# Fitting a Minibinder to a Bacterial SCP2 Domain

A leucine on a helix of the target, a bacterial SCP2 domain-containing protein, sits where the first two helices of the starting minibinder meet its surface. All structures and binding effects described here come from computation, not from experiment.

Target sequence: MADIYTPSWYEEVKVAINKKVSQLKDIPEGKWNLAIEIVGDGMSPYVQDNGERHFLVAIDNGSCLWYKEIASDSDGSEIGKLDYRFRGLASVFDSIAAGVLDPIDAALDGSIKVRGDMRFLLRQADQVQALLEAYAKEVTTDWPKGRPPYGNSVEIDPVGEAVSNA

Starting binder: MTKKELLEKVAEAVEKLLKESDPDQRDLKALAIFLMGKQAAKSKELGEIRDVVEREFERLAEVPPDDEEEFFKISREFHREVKRILQ

In silico complex, binder last:
């Protein structure tokens, strides 16, 4: 029970990841660091319409070593090597965290974009599944500004979905 | 979920993968399909479908990143196999 995208919340996600990983029969291998880049879309009240929120996650043999928010204008030097970048609209990430959008469907319809060697992650599917389940199902999330679909908070231009031009 | 519903979802997902021109997004879709198979199979019948999905995607994981022809060949073979089972 922590507010979405707060330090308490991503600490609970880390704990949930590590619990799920401890239950796996095969020991995962590898170290990888990932960024979750959440882009404001005028629908989510948790990310400014013209802004982004970036989160870093470090995985070591399936376990989450740390999960934290960083400045969205960071050049990534704070975290060293970055293996994966997952990027998408805030309402998409909110909906995944709320358990109302299956992350598999988001990937298939292009709502989430990635950079990185996904072939390595294909061999780590059990760990990926555990991570997704922790994120979407194992944390009791508080939604102080409303849970997706948020009601009538913001009208979005269907063509644009993007933030206004600079 | 029924065997037919799972196979229909898998076939549709492979169609999306086959149309994807960006190699990173294509590999993400491959991972998504693999996870779909792992999550759905709880019965003996569905477990056999999971085994087929896992075997084909283990082959994909071994394809060099720059060998798009082999990647698409394996993906098309898998798509045809899924469609044949649906008949």
């Amino acid at each position: 029970m922590a507010d979405i995208y707060t330090p308490s919340w991503y600490e609970e996600v880390k704990v949930a990841i590590n619990k799920k990983v401890s239950q796996l029969k095969d020991i995962p291998e590898g170290k990888w660091n990932l960024a979750i880049e959440i882009v404001g879309d005028g629908m989510s009240p948790y990310v400014q319409d013209n802004g982004e929120r970036h989160f870093l996650v470090a995985i070591d043999n399936g376990s989450c070593l740390w999960y934290k928010e960083i400045a969205s204008d960071s050049d990534g030097s704070e975290i060293g090597k970055l293996d994966y970048r997952f990027r998408g609209l805030a309402s998409v990430f909110d909906s995944i965290a709320a358990g109302v959008l299956d992350p598999i469907d988001a990937a298939l319809d292009g709502s989430i974009k990635v950079r990185g060697d996904m072939r390595f992650l294909l061999r780590q599917a059990d760990q990926v599944q555990a991570l997704l389940e922790a994120y979407a199902k194992e944390v009791t999330t508080d939604w102080p500004k409303g849970r997706p679909p948020y009601g009538n908070s913001v009208e979005i231009d269907p063509v644009g979905e993007a933030v206004s031009n600079a | 979920m029924t065997k037919k519903e799972l196979l229909e979802k898998v076939a549709e997902a492979v169609e999306k993968l086959l149309k994807e021109s960006d190699p990173d997004q294509r590999d993400l879709k491959a991972l998504a399909i693999f996870l779909m198979g792992k999550q759905a199979a709880k019965s003996k019948e569905l477990g056999e479908i999971r085994d087929v999905v896992e075997r084909e995607f283990e082959r994909l994981a071994e394809v060099p990143p720059d060998d798009e022809e082999e990647f698409f060949k394996i993906s098309r073979e898998f798509h045809r196999e899924v469609k044949r089972i649906l008949q």

That leucine is L108. The binder's second helix runs past it, across V114, M118 and L122, with charged target residues along the edges. Every substitution is in the 87-residue binder, and residues numbered above 100 belong to the target. Each round modifies the working design, the best one so far.

## Round 1: K19G

Problem: K19, in the binder's first helix, makes no lasting contact with the target. Put plainly, is K19G predicted to help or harm binding?

Solution: Neither, really. Glycine makes no lasting contact either, and although binder L31 loses touch with L121 and K38 with A125, the lysine appears dispensable. The working design is unchanged.

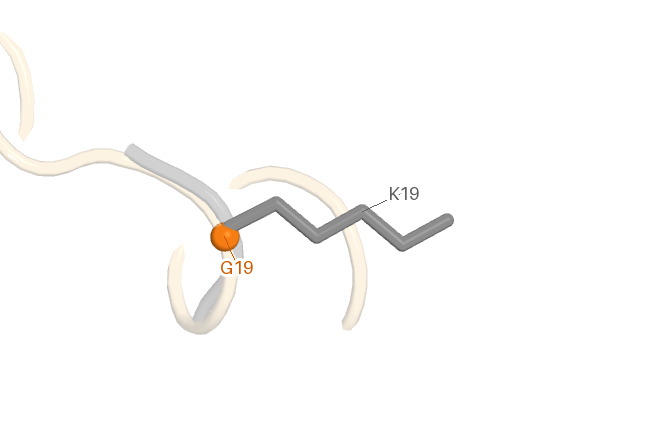
K19G, with no target residue near enough to draw; close-ups show the old side chain in gray, the new in orange and target residues in blue. Each close-up shows one of several predicted models, with close polar atoms joined by dashes; the text goes by what most predictions agree on, which may be fewer bonds.

## Round 2: Q25S

Problem: Q25, in the second helix, rests against target K113 and hydrogen-bonds to the backbone of V114. What would you expect from Q25S?

Solution: Expect much weaker binding. Serine only grazes G110 and K113, and the hydrogen bond disappears, as does binder D22's salt bridge with R115. Serine is probably too short to fasten the helix to this target strand. Q25 stays.

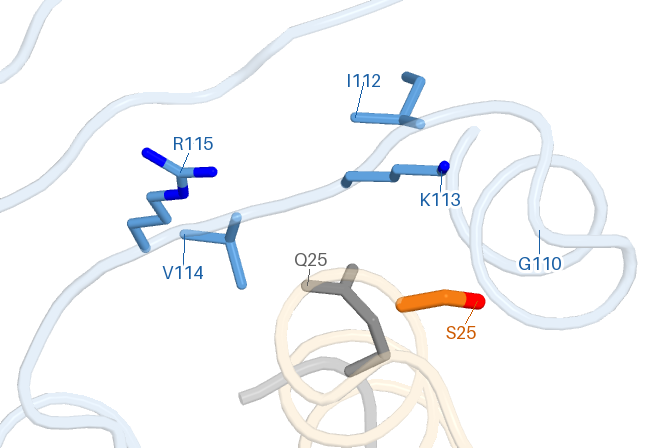
Q25S beside target G110, K113, V114 and R115.

## Round 3: Q39E, K44P and A61L

Problem: Q39, in the second helix, brushes target I104 and Q129. Loop residue K44 has no regular partner, and A61, in the third helix, touches L122. Do Q39E, K44P and A61L together improve predicted binding?

Solution: Yes, and all three enter the working design. L61 packs against L122, P44 stays clear of the target, and E39 lies near the like-charged E133. Binder K9 also gains a salt bridge with D105. Leucine may cover the nonpolar L122 better than alanine does, but no single substitution can take the credit.

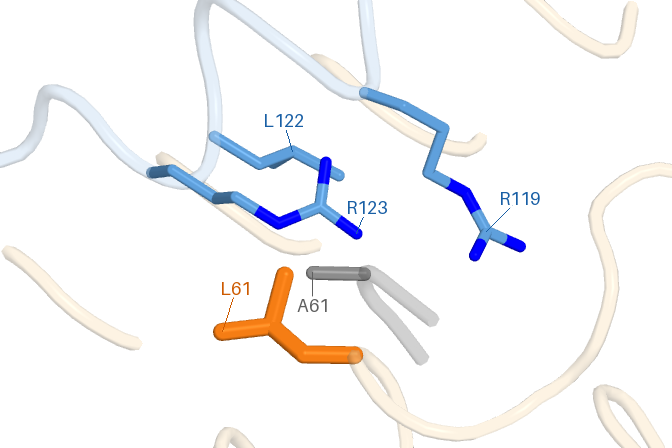
A61L with target R119, L122 and R123.

## Round 4: M36Y

Problem: M36, in the second helix, lies against target I104. Is M36Y tolerated without loss of predicted affinity?

Solution: No, the modelled affinity falls, so M36 stays. Tyrosine keeps I104, reaches L108 and hydrogen-bonds to D105, while binder K42 loses a salt bridge with E133. The added contacts do not explain the decline; perhaps the rigid ring fits less comfortably than a flexible aliphatic chain.

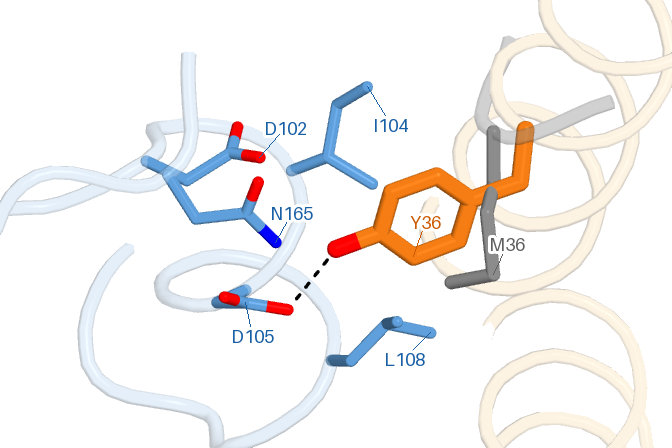
M36Y near target D102, I104, D105 and L108.

## Round 5: S21E

Problem: S21 sits in the loop before the second helix, without a stable target contact. Does the model say S21E helps or harms?

Solution: Neither. Glutamate finds no partner, so its charge presumably has little to act on. The substitution is not kept.

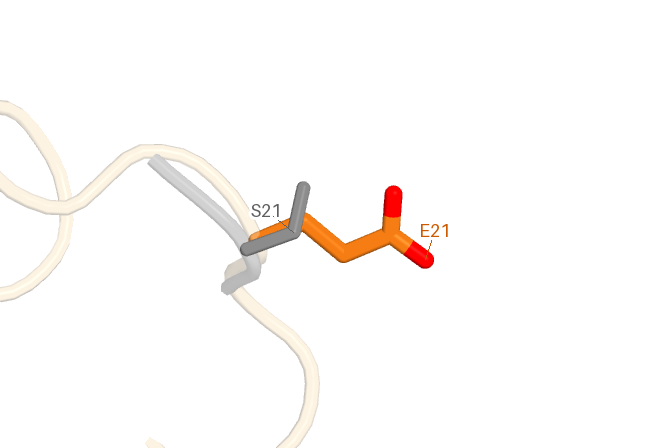
S21E, with no target residue close enough to be shown.

## Round 6: L28R, E39N and F71S

Problem: In the second helix, L28 nestles among target A107, V114 and M118, while E39 is near E133. F71, in the fourth helix, skims R119. What would you expect from L28R, E39N and F71S together?

Solution: Expect far weaker binding, and the set is discarded. The model cannot place this binder reliably, so there are no new contacts to read. Forcing arginine's charge into a hydrophobic patch is a plausible cause, though the other substitutions may contribute.

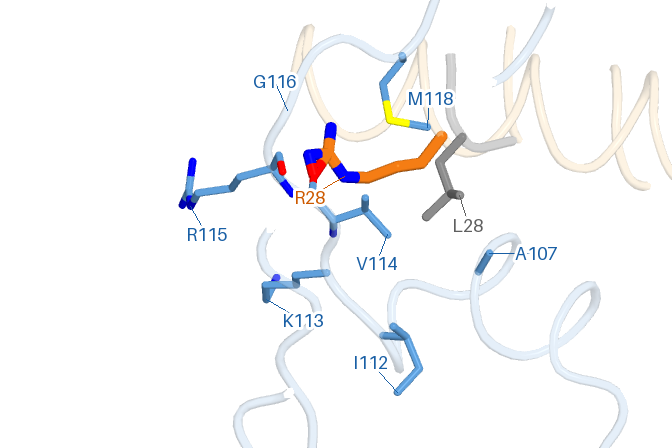
L28R amid target A107, V114, R115 and M118.

## Round 7: E39F

Problem: Binder E39 still sits close to the negative charge of target E133. Does E39F improve predicted binding?

Solution: No, it is roughly neutral, and E39 remains. Phenylalanine removes the like-charge pairing and leans on Q129, but binder K42's salt bridge with E133 is lost. The changes may cancel, or this edge may simply matter little.

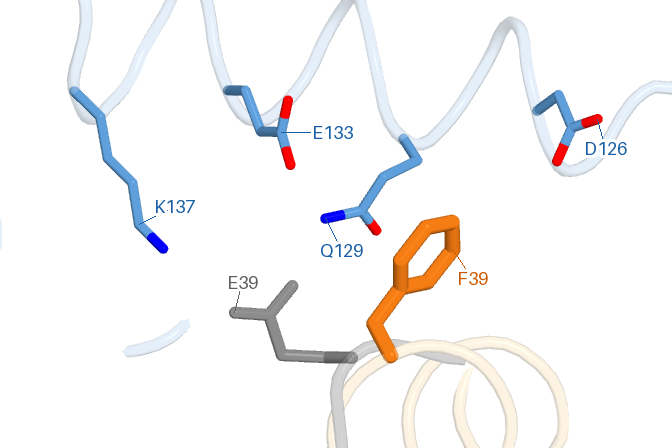
E39F facing target D126, Q129, E133 and K137.

## Round 8: D24Y, K42H and P64W

Problem: D24, early in the second helix, touches target V114, R115 and M118 and forms a salt bridge with R115. K42, late in that helix, pairs with E133, and loop residue P64 grazes R119. Are D24Y, K42H and P64W tolerated without loss of predicted affinity?

Solution: No, computed affinity drops, and none is kept. Y24 still touches V114 and R115, H42 has no steady partner, and W64 packs against R119 and L122, with a backbone hydrogen bond to R119. Both salt bridges vanish, along with binder D27's bridge to R119. The lost charge pairs may outweigh the new packing.

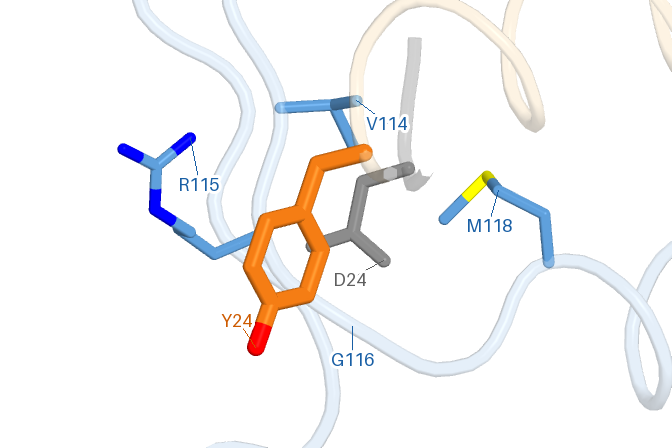
D24Y alongside target V114, R115, G116 and M118.

## Round 9: F34R

Problem: F34, midway along the second helix, now rests on target A125. In plain terms, is F34R predicted to help or harm?

Solution: It helps, and R34 joins the working design. Arginine keeps the A125 contact and adds a hydrogen bond to the backbone of L122. Nearby, binder A30, L35 and K38 pick up contacts with L122, Q129 and A125, respectively. Arginine probably suits this spot because its long stem can pack while its tip donates a hydrogen bond, which phenylalanine cannot do.

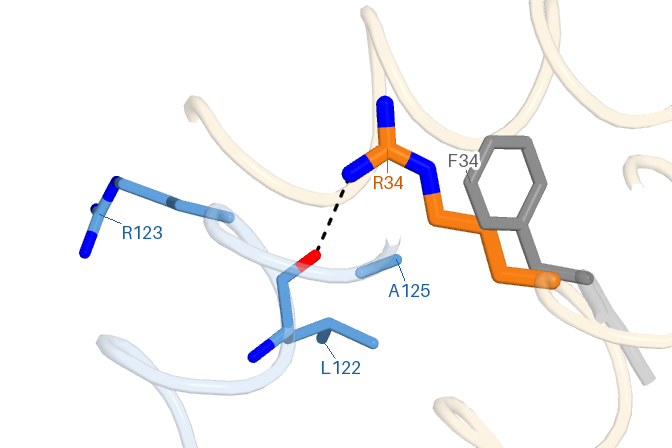
F34R next to target L122, R123 and A125.

## Round 10: K16R, M36L and E56Y

Problem: K16, in the first helix, touches target L108 and forms a salt bridge with D109. M36 contacts I104, and E56, in the third helix, has no settled partner. What would you expect from K16R, M36L and E56Y?

Solution: Expect roughly unchanged binding. R16 packs against L108 and D109, trading the salt bridge for a hydrogen bond to the L108 backbone. L36 keeps I104, and Y56 stays out of contact. The conservative swaps seem to do much the same job as before, and the working design stands.

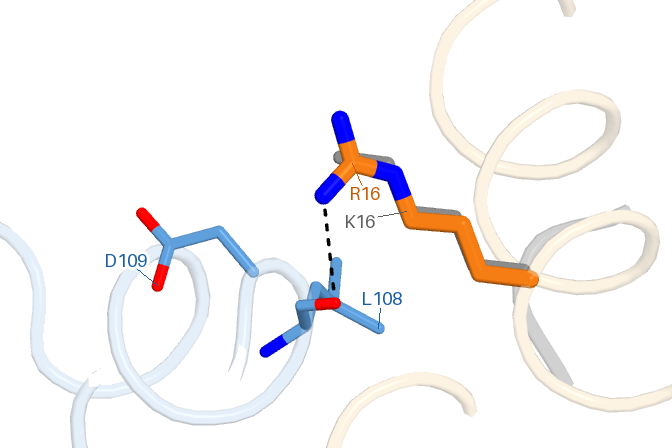
K16R with target L108 and D109.

## Round 11: A32Y, E39N and F57K

Problem: A32, in the second helix, sits against target L108, and E39 neighbors E133. F57, in the third helix, contacts L122. Do A32Y, E39N and F57K improve predicted binding?

Solution: No, they make it far worse, leaving no trustworthy model of the complex, and are dropped. Tyrosine may be too bulky for alanine's space, and lysine puts a charge where a ring met L122. E39N, shared with round 6, is never tested alone, so the cause stays uncertain.

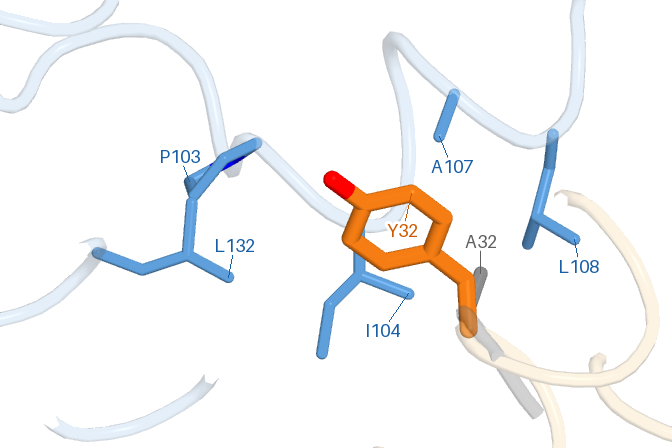
A32Y among target P103, I104, A107 and L108.

## Round 12: L28D, L31I and K38R

Problem: Along the second helix, L28 contacts target A107, V114 and M118, and L31 contacts L121, L122, A125 and V128. K38 touches A125 and pairs with D126. Are L28D, L31I and K38R tolerated without loss of predicted affinity?

Solution: No, the predicted loss is large, and the working design stands. D28 gains a salt bridge with R115 and a hydrogen bond to the V114 backbone, but leaves A107 and M118. I31 reaches M118 while giving up A125 and V128, and R38 keeps lysine's contacts. Binder D22 loses its own bridge to R115, and K16 loses L108 and D109. As in round 6, a charge at position 28 is suspect, though not isolated.

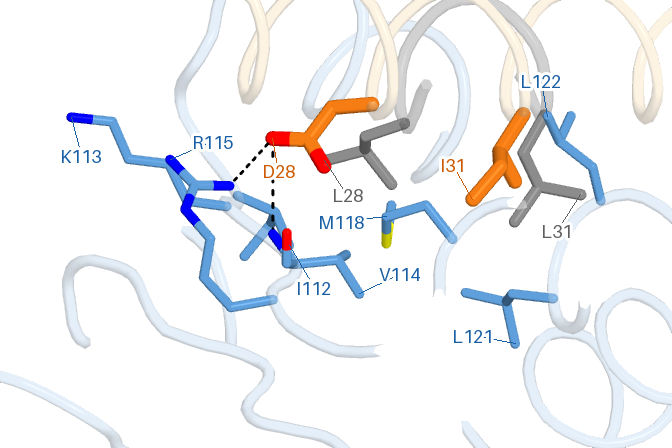
L28D and L31I against target V114, R115, M118, L121 and L122.

## Round 13: D27G

Problem: D27, in the second helix, now touches only target M118. Is D27G predicted to help or harm?

Solution: Neither, really, so D27 stays. Glycine scarcely reaches M118 and L122, but binder L31 picks up M118, and D24 and L61 form new hydrogen bonds with G116 and R119, respectively. These may make up for the missing side chain.

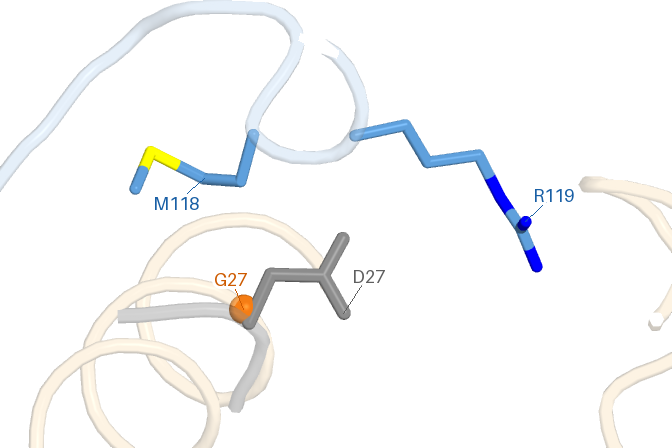
D27G near target M118 and R119.

## Round 14: L31S, A32K and E39Q

Problem: L31 lies in the patch formed by target L121, L122, A125 and V128, A32 meets L108, and E39 is near E133. What would you expect from L31S, A32K and E39Q?

Solution: Expect much weaker binding, and none is carried forward. The binder shifts on the target, and its A13 and K16 leave L108. S31 retains only L122, Q39 has no lasting contact, and K32 touches L108 while forming salt bridges with D102 and D105. Those bridges apparently cannot offset the lost packing, which could reflect serine's small size, lysine's bulk or both.

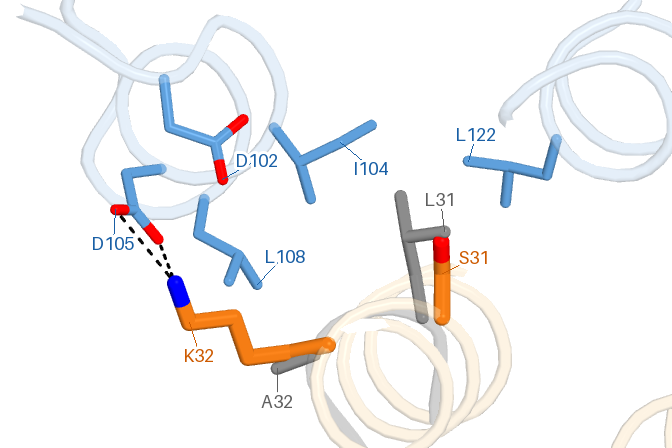
L31S and A32K with target D102, D105, L108 and L122, the old binder overlaid on the new pose.

## Round 15: D51G

Problem: D51, in the third helix, does not engage the target. Does D51G improve predicted binding?

Solution: No, it is about neutral, probably because glycine is just as remote from the interface. D51 stays.

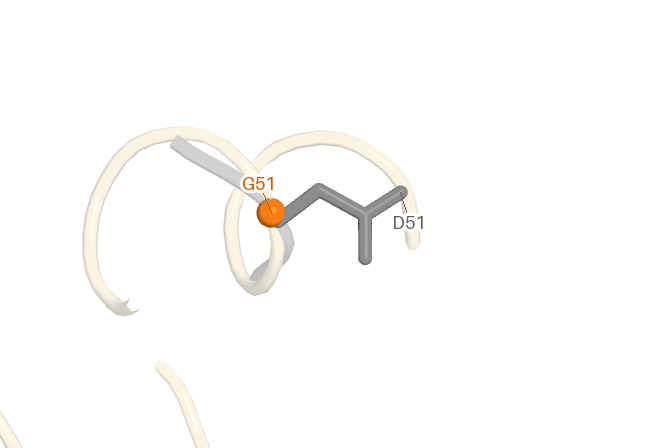
D51G, with no target residue within drawing range.

## The final design

The best design is the one from round 9, carrying F34R, Q39E, K44P and A61L. It is predicted to bind better than the starting binder, with a confidently modelled interface.

Final binder: MTKKELLEKVAEAVEKLLKESDPDQRDLKALAIRLMGKEAAKSPELGEIRDVVEREFERLLEVPPDDEEEFFKISREFHREVKRILQ

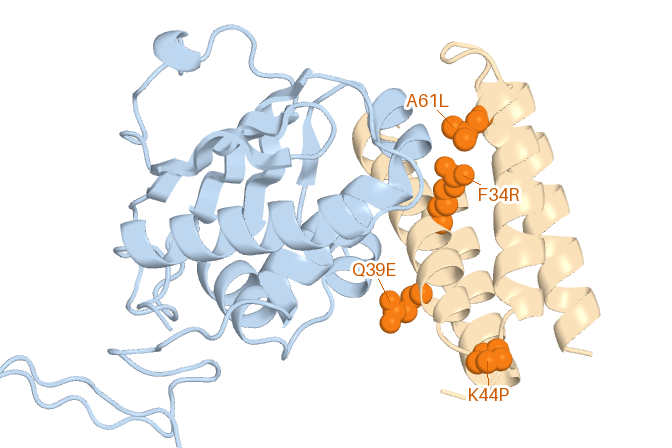
The final complex, with the target in pale blue, the binder in pale orange and the changed side chains as orange spheres.

## What this target wants

The predictions favor a second helix with a nonpolar center: L28 against target A107, V114 and M118, L31 against L121, L122, A125 and V128, and a small A32 against L108. Binder L35 and an aliphatic residue at 36 cover I104, while F57 and L61 cover L122. The evidence for these preferences comes mostly from combined substitutions.

Around that center, the predictions favor polar side chains long enough to reach the target backbone, with Q25 bonding to V114 and R34 to L122, each supported by a single substitution. Complementary charges line the rim: binder D22 and D24 with R115, K9 with D105, K16 with D109, K38 with D126 and K42 with E133. Positions 19, 21, 27, 39 and 51 each accept the substitution tried alone there.

The models argue against shortening Q25 or placing tyrosine at 36 and, less directly, against charge at 28, a small polar residue at 31, bulk at 32 and stripping the rim of salt bridges. New polar contacts do not appear to repay lost packing in the hydrophobic center.